Student: Here is a nanobody paired with a HicA family toxin from a type II toxin-antitoxin system, each numbered sequentially along its chain.

Target: MSKLPRDVPGDQLIRALARAGWYQNHQVGSHVTLRHNEKPGKKLVIPVHPGRSLKPKILQRILREAELTIERPKELL

Starting nanobody: EVQLVESGGGQVETGGSLRLSCQASGSISGIWLNAWFRQRPGKEREFVATIFSDDGATTYGSSVKGRFTISRDNAKSTVYLQMNSLKPEDTAVYYCYAGRGTRFSWGQGTQVTVSS

A model of the two together, with the target as the first chain:
Amino acid sequence: MSKLPRDVPGDQLIRALARAGWYQNHQVGSHVTLRHNEKPGKKLVIPVHPGRSLKPKILQRILREAELTIERPKELL
Amino acid sequence: EVQLVESGGGQVETGGSLRLSCQASGSISGIWLNAWFRQRPGKEREFVATIFSDDGATTYGSSVKGRFTISRDNAKSTVYLQMNSLKPEDTAVYYCYAGRGTRFSWGQGTQVTVSS
């Protein structure tokens, strides 16, 4: 697998996930909860801080939970 | 904040058409996504359609694909849902939805009733 992208802001990730069918359901503080348009019961929680990028391990976890390969996120990001 | 106001709902016979409108106001600069969701009686809110601001790409829920069309008029800050070939199962409250930055906004909903 290729290396994960560095310096991915939370808003960029959220936009990419929307193209894969994940939409914001609600936000509490810095945490945005997404649900999938075709998979009821599935959730993703994204820590979002304006002007800050996600830590690589957090990004990797989120992509794994979204069932995305590293190639797909590069195309979406 | 973005405020969203839906209109155009009402009652229509099976096979008929309606056009819903959603006007955005407030801090609308930077809206990157608009969508429609609906909630049928006794059901969870479900996805209907999405349009992205940058490339105009659209997606549709499987039950409405080919019958509904989402579009956006940037000059009027308005998103439309053209609903054709309506069926009784399309009866629902329809909600407008917008994404701006990392925040999402919902409208109050507009009722659509399709009679047999």
């Amino acid at each position: 697998m290729s290396k994960l992208p560095r310096d991915v802001p939370g808003d960029q990730l959220i936009r990419a996930l929307a193209r894969a069918g994940w939409y914001q359901n609600h936000q509490v503080g810095s945490h945005v909860t997404l649900r999938h348009n075709e998979k009821p019961g599935k959730k993703l929680v994204i820590p979002v801080h304006p002007g800050r990028s996600l830590k690589p391990k957090i990004l990797q976890r989120i992509l794994r939970e979204a069932e995305l390969t590293i190639e797909r996120p590069k195309e979406l990001l | 904040e973005v405020q969203l106001v839906e209109s155009g709902g009402g009652q229509v016979e099976t096979g008929g058409s309606l056009r819903l409108s959603c006007q955005a106001s407030g801090s609308i600069s930077g809206i990157w996504l608009n969508a429609w969701f609906r909630q049928r009686p006794g059901k969870e809110r479900e996805f209907v359609a999405t349009i992205f601001s940058d490339d105009g790409a659209t997606t549709y829920g499987s039950s409405v694909k080919g019958r509904f069309t989402i579009s956006r008029d940037n000059a009027k800050s308005t998103v439309y849902l053209q609903m054709n070939s309506l069926k009784p199962e399309d009866t629902a409250v329809y909600y407008c939805y917008a994404g701006r930055g990392t925040r999402f906004s919902w409208g109050q909903g507009t009722q659509v009733t399709v009679s047999s």

How does it sit?

Tutor: All structures and binding outcomes here come from computation, not experiment. Along the target's helix, the binder's Trp32 rests on Ile14, Arg15 and Ala18, Phe52 covers Ala18 and Arg19, and Asp54 and Asp55 form salt bridges with Arg19. Along a target strand, framework Phe37 and Phe47 lie against Tyr23, while Tyr97 hydrogen-bonds to the Gln24 backbone. In CDR3, Thr102 meets the target's Asp11, Ile14 and Val48, and Phe104 meets Ile14 and Gln24. This is our first baseline; mutations always refer to the binder.

Student: Where does the variant with Phe52Leu, Tyr97Glu and Thr102Glu stand?

Tutor: Far behind the baseline in predicted binding, with no reliable pose. Aromatic rings disappear from both helix and strand contacts, and Glu102 may repel the target's Asp11.

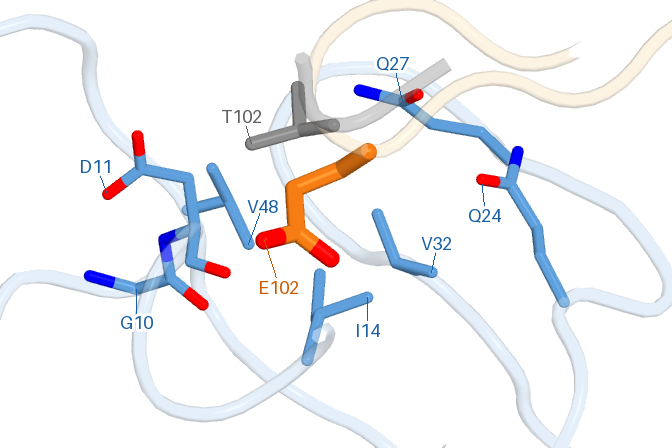
Thr102Glu overlaid on the earlier pose near target Asp11, Ile14 and Val48, with the old side chain gray, the new orange and target residues blue. The close-ups each come from a single predicted structure, whose polar contacts are dashed; the description keeps to bonds found in a majority of the models.

Student: Does Phe52Met with Asp55Ser lose or gain affinity?

Tutor: It loses heavily in the prediction, and its placement is uncertain. Both CDR2 positions faced the target's Arg19; flexible methionine and uncharged serine may hold it poorly.

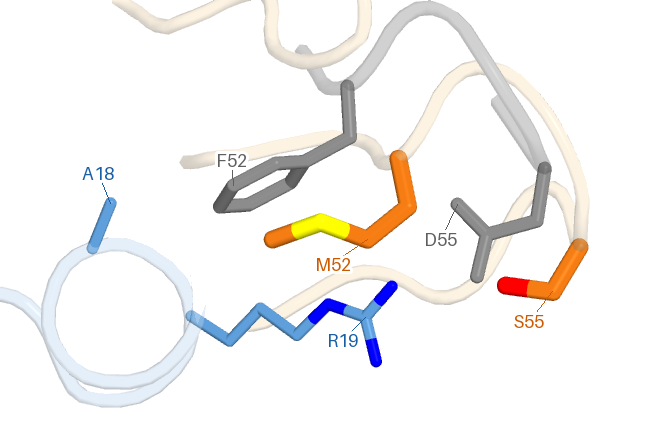
Phe52Met and Asp55Ser with target Ala18 and Arg19.

Student: Is Asp54Leu with Tyr97Gln a poorer binder?

Tutor: Yes, predicted to be much poorer, without a dependable pose. Leucine cannot form a salt bridge with the target's Arg19, and glutamine may not reach the Gln24 backbone.

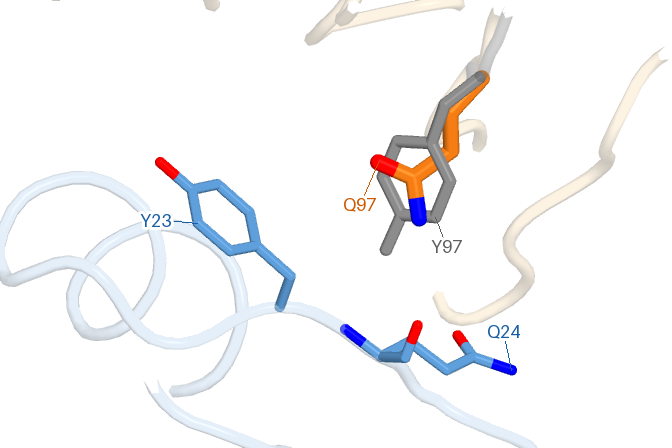
Tyr97Gln overlaid on the earlier pose beside target Tyr23 and Gln24.

Student: How do Phe52Val and Thr102Tyr rank together?

Tutor: Behind the baseline, as modelled. Val52 keeps the target's Arg19 but loses Ala18, while Tyr102 keeps Asp11 and Val48 but loses Ile14. Reduced nonpolar coverage of the helix is a plausible cause.

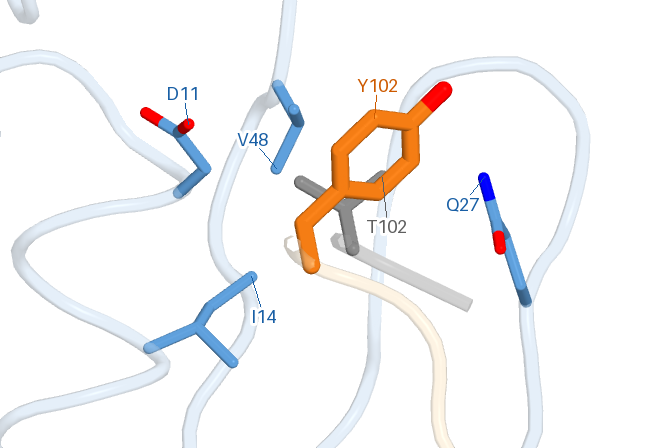
Thr102Tyr among target Asp11, Ile14, Gln27 and Val48.

Student: What happens to affinity with Trp32Asn and Gly101Asn?

Tutor: Predicted affinity falls. In CDR1, Asn32 only grazes the target's Arg15, where tryptophan covered a broad patch. Asn101's backbone bonds to Gln24, and Phe104 trades Ile14 for Asn25 and His26, apparently too little compensation.

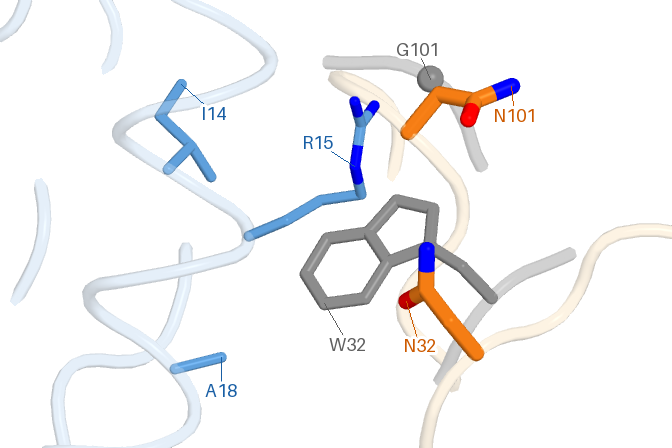
Trp32Asn and Gly101Asn with target Ile14, Arg15 and Ala18.

Student: Does Asp55Glu with Ala57Tyr bind more weakly?

Tutor: Yes, by prediction. Glu55 keeps the charge but loses the salt bridge to the target's Arg19, so geometry may matter too. Tyr57 finds no lasting contact, whereas alanine brushed that arginine.

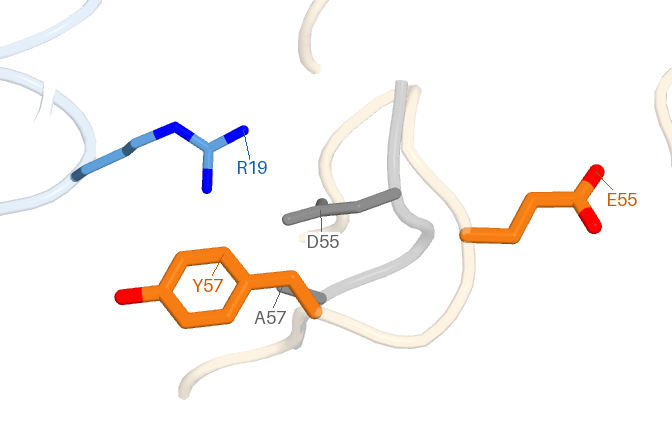
Asp55Glu and Ala57Tyr near target Arg19.

Student: Where does Phe52Glu with Tyr97His place?

Tutor: Far behind in the calculation, with no trustworthy pose. Glutamate might seem suited to the target's Arg19, but it sacrifices the ring covering Ala18. Histidine also has less reach toward Gln24 than tyrosine.

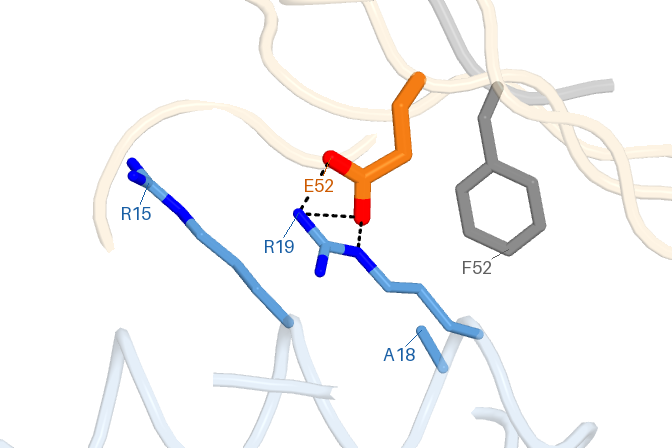
Phe52Glu beside target Arg15, Ala18 and Arg19.

Student: Do Phe52Tyr and Arg103Ser raise or lower affinity?

Tutor: They lower predicted affinity sharply, leaving the pose unresolved. Tyrosine adds just a hydroxyl near the target's Ala18 and Arg19, and Arg103 merely skimmed Gln24 and Gln27. These contacts don't explain so large a drop.

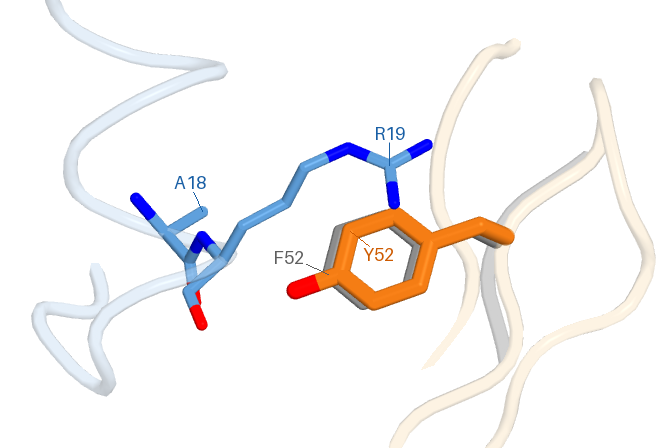
Phe52Tyr beside target Ala18 and Arg19.

Student: Is Leu33Gln with Gly101Asn a poorer binder?

Tutor: No, it is predicted to bind better, and both mutations enter the baseline. Gln33 still brushes the target's Ala18 but leaves Tyr23; Asn101 lightly touches Asp11 and Arg15. Phe104 moves off Ile14 onto Asn25, His26 and Gln27, which may help. A similar shift accompanied Gly101Asn earlier, but this time Trp32 remains.

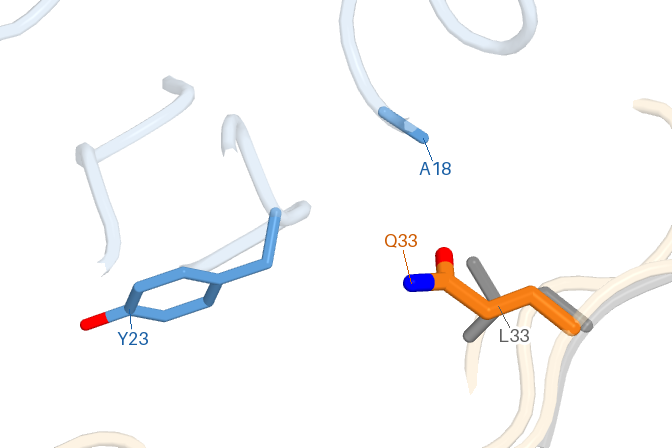
Leu33Gln near target Ala18 and Tyr23.

Student: How does the variant with Asp54Glu, Asp55Ala and Phe104Leu compare?

Tutor: It trails the new baseline badly in predicted binding, and no convincing pose emerges. It alters both acidic partners of the target's Arg19 and removes the ring lying along Gln24 to Gln27.

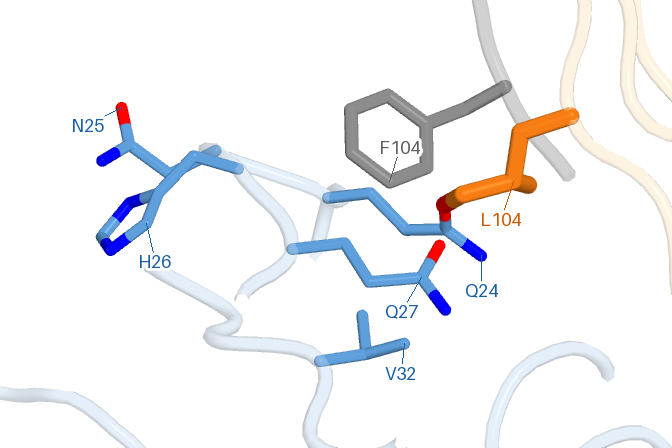
Phe104Leu with target Gln24 to Gln27 and Val32.

Student: Is affinity lost or gained with Phe52Val, Asn101Tyr and Phe104Leu?

Tutor: Much is lost in the model, which cannot place the binder securely. Smaller side chains replace rings on the target's helix and strand, while Tyr101 adds bulk near Asp11 and Arg15. Any could contribute.

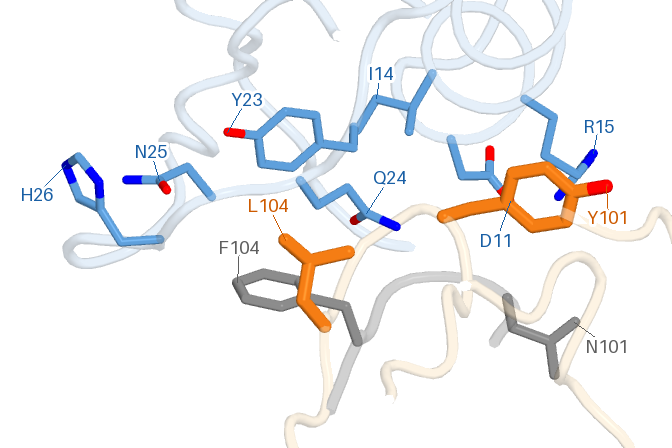
Phe104Leu and Asn101Tyr overlaid on the earlier pose near target Asp11, Arg15 and Gln24 to His26.

Student: Does Trp32Phe with Arg100Gly make a weaker binder?

Tutor: No, a stronger one by prediction, so both carry forward. Phe32 preserves the contacts with the target's Ile14, Arg15 and Ala18. Arg100 had no stable partner, whereas Gly100's backbone bonds to Gln24, perhaps because glycine lets the loop approach closely. Tyr97 gains packing on Tyr23 and Asn101 bonds to Arg15, although Thr102 loosens from Asp11 and Val48.

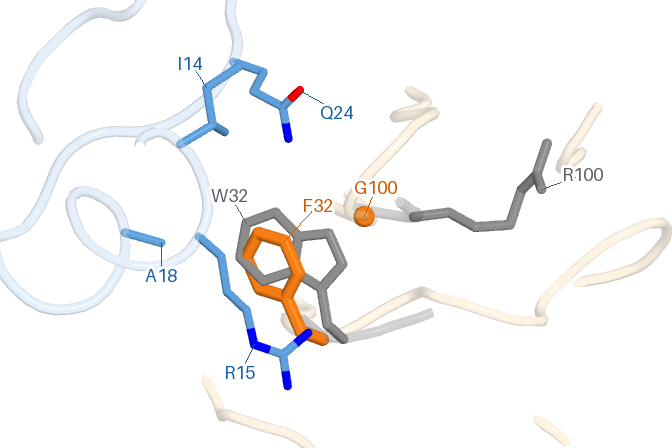
Trp32Phe and Arg100Gly with target Ile14, Arg15, Ala18 and Gln24.

Student: Where do Gly30Asn and Ala57Lys leave the design?

Tutor: About level in predicted binding, so the baseline stays. Position 30 has no persistent contact either way, and Lys57, like alanine, only grazes the target's Arg19. Both seem peripheral.

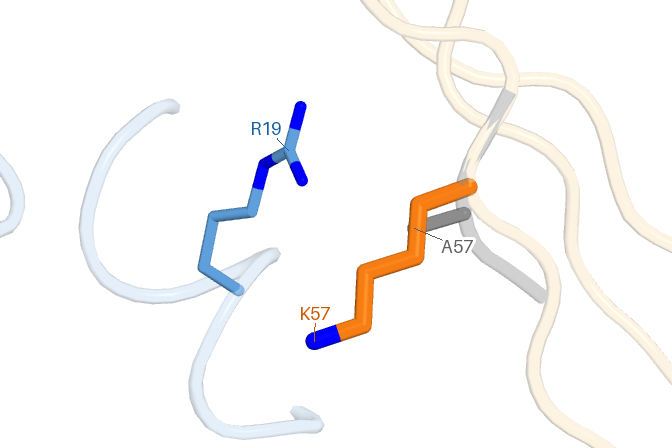
Ala57Lys near target Arg19.

Student: Which way does affinity move with Phe32Gln, Asp54Glu and Tyr97Leu?

Tutor: Steeply down in the prediction, with no credible pose. Glutamine replaces a nonpolar face on the target's helix, glutamate lengthens a partner of Arg19, and leucine has no hydroxyl to offer Gln24.

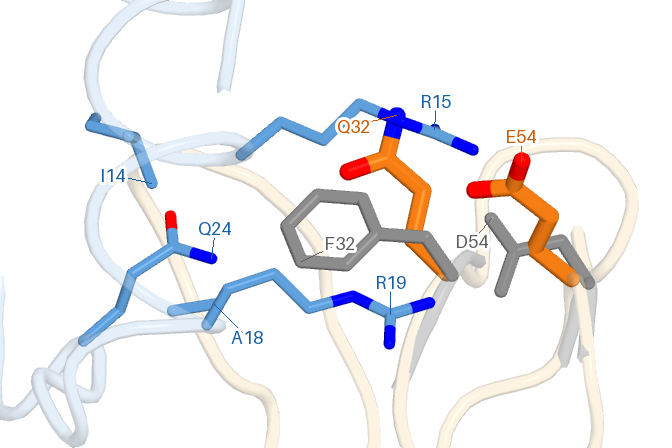
Phe32Gln and Asp54Glu overlaid on the earlier pose near target Ile14, Arg15, Ala18 and Arg19.

Student: Is the variant with Ile28Thr, Asn101Gly and Thr102Ala a poorer binder?

Tutor: No, it is computed to be better and becomes the baseline. The restored Gly101 swaps a hydrogen bond to the target's Arg15 for a backbone bond to Gln24, and Ala102 settles against Asp11, which threonine only brushed. Position 28 stays out of contact. Small CDR3 residues may fit more snugly, even though Phe32 loses Ile14 and Ala18, and Phe104 loses Asn25.

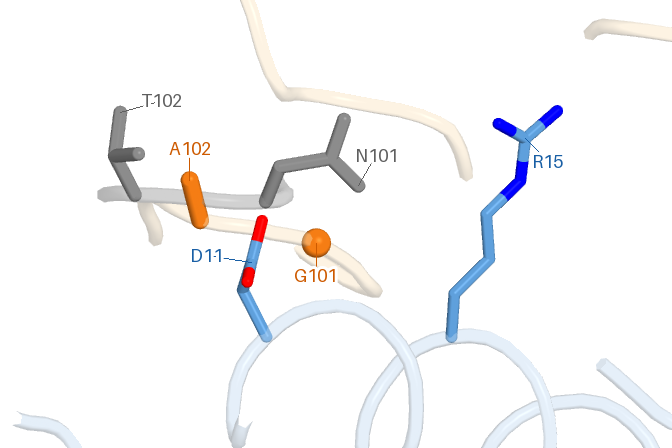
Asn101Gly and Thr102Ala near target Asp11 and Arg15.

Student: Where does Asp54Glu with Tyr97Ser stand?

Tutor: Far behind in predicted binding, and the pose shifts. Glu54 bridges the target's Arg15 as well as Arg19, but Ser97 gives up tyrosine's hold on Tyr23 and Gln24. Gly100's bond to Gln24 also goes, as do Ala102's packing on Asp11 and Phe104's on Gln27. Extra charge pairing apparently cannot make up for that.

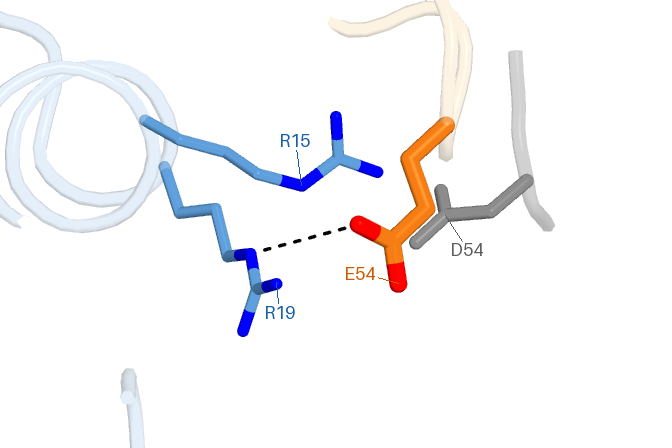
Asp54Glu with target Arg15 and Arg19.

Student: Does Phe52Ile with Ala102Thr lose or gain affinity?

Tutor: It suffers a large predicted loss. Ile52 scarcely reaches the target's Ala18 and Arg19. Thr102 adds Val48 contact and Arg103's backbone bonds to Gln24, but Tyr97 and Gly100 each lose a bond to that glutamine. Both helix and strand seem less well held.

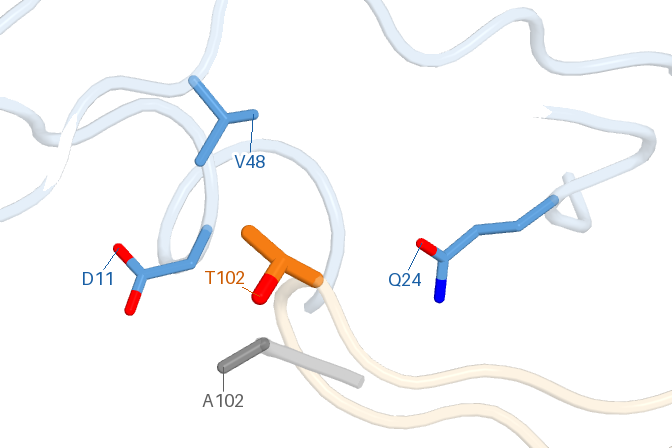
Ala102Thr near target Asp11, Gln24 and Val48.

Student: Is Gly100Ser with Phe104Trp a weaker binder?

Tutor: Yes, much weaker as modelled. Trp104 spreads further, reaching the target's Asn25 and Val32, but Ser100 loses the backbone bond to Gln24. Tyr97 also loses a bond there, and framework Trp106 loses its bonds to the Gln24 and Asn25 backbone. Added bulk may pry this network apart.

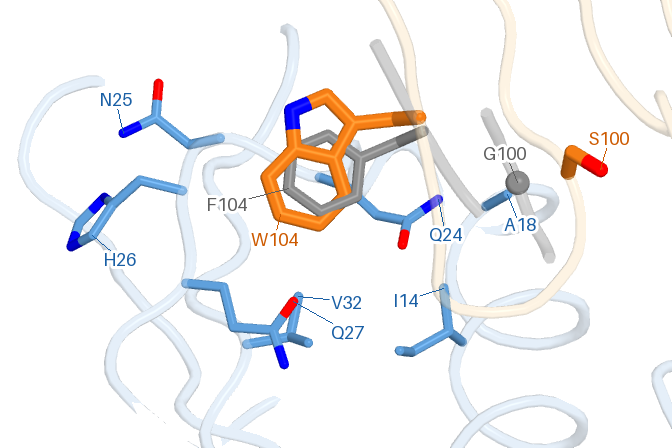
Phe104Trp and Gly100Ser with target Gln24 to Gln27 and Val32.

Student: How does the variant with Gln33Phe, Ala57Asp and Gly100Glu rank?

Tutor: Far behind the baseline in predicted binding. Phe33 packs more firmly on the target's Ala18 and Asp57 gains a salt bridge to Arg19, yet Glu100 only skims Gln24 and Trp106 again loses its strand bonds. The echo of Ser100 suggests that a side chain here disrupts the fit.

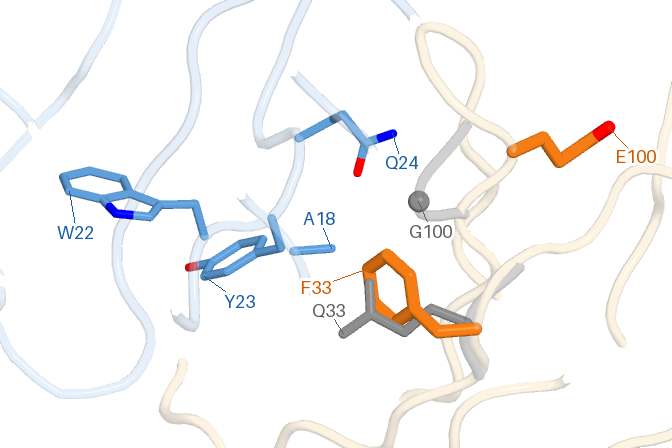
Gly100Glu and Gln33Phe near target Ala18 and Trp22 to Gln24, with the earlier binder overlaid on the new pose.

Student: Which design is best overall?

Tutor: The one carrying Ile28Thr, Trp32Phe, Leu33Gln, Arg100Gly and Thr102Ala, with Gly101 restored. It is predicted to bind far better than the start, with a confidently modelled interface.

Final nanobody: EVQLVESGGGQVETGGSLRLSCQASGSTSGIFQNAWFRQRPGKEREFVATIFSDDGATTYGSSVKGRFTISRDNAKSTVYLQMNSLKPEDTAVYYCYAGGGARFSWGQGTQVTVSS

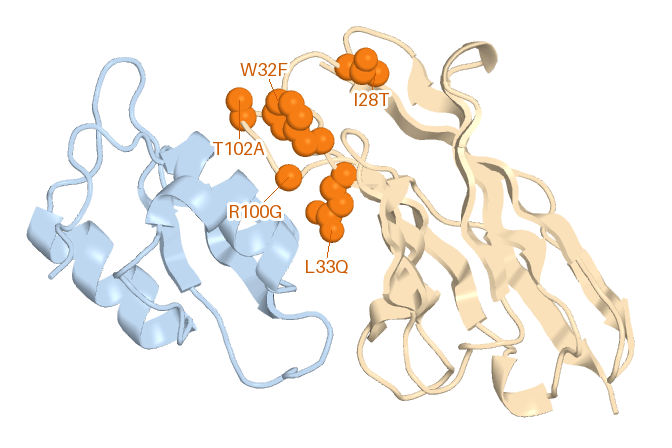
The final complex, with the target pale blue, the binder pale orange and side chains that differ from the start as orange spheres.

Student: What does this target want from a binder?

Tutor: Mutations always came in groups, so individual roles are inferred. On the target's helix, the predictions favor an aromatic binder residue at 32 against Arg15, Phe52 over Ala18 and Arg19, and short acidic Asp54 and Asp55 pairing with Arg19.

On the strand, they favor hydrogen bonds to the target's Gln24 from Tyr97 and the backbones of Gly100 and Gly101, with Phe104 alongside and a small Ala102 against Asp11. The framework contributes too: Trp106 bonds to the strand's backbone, Phe37 packs on Tyr23, Phe47 meets Asn37, Glu44 pairs with Arg35, and Arg45 bonds to Asn25.

They disfavor replacing Phe52 or Tyr97, putting a small polar residue at 32, or adding a side chain at 100. Extra bulk or salt bridges appear to be a poor trade when they cost the hydrogen bonds around the target's Gln24.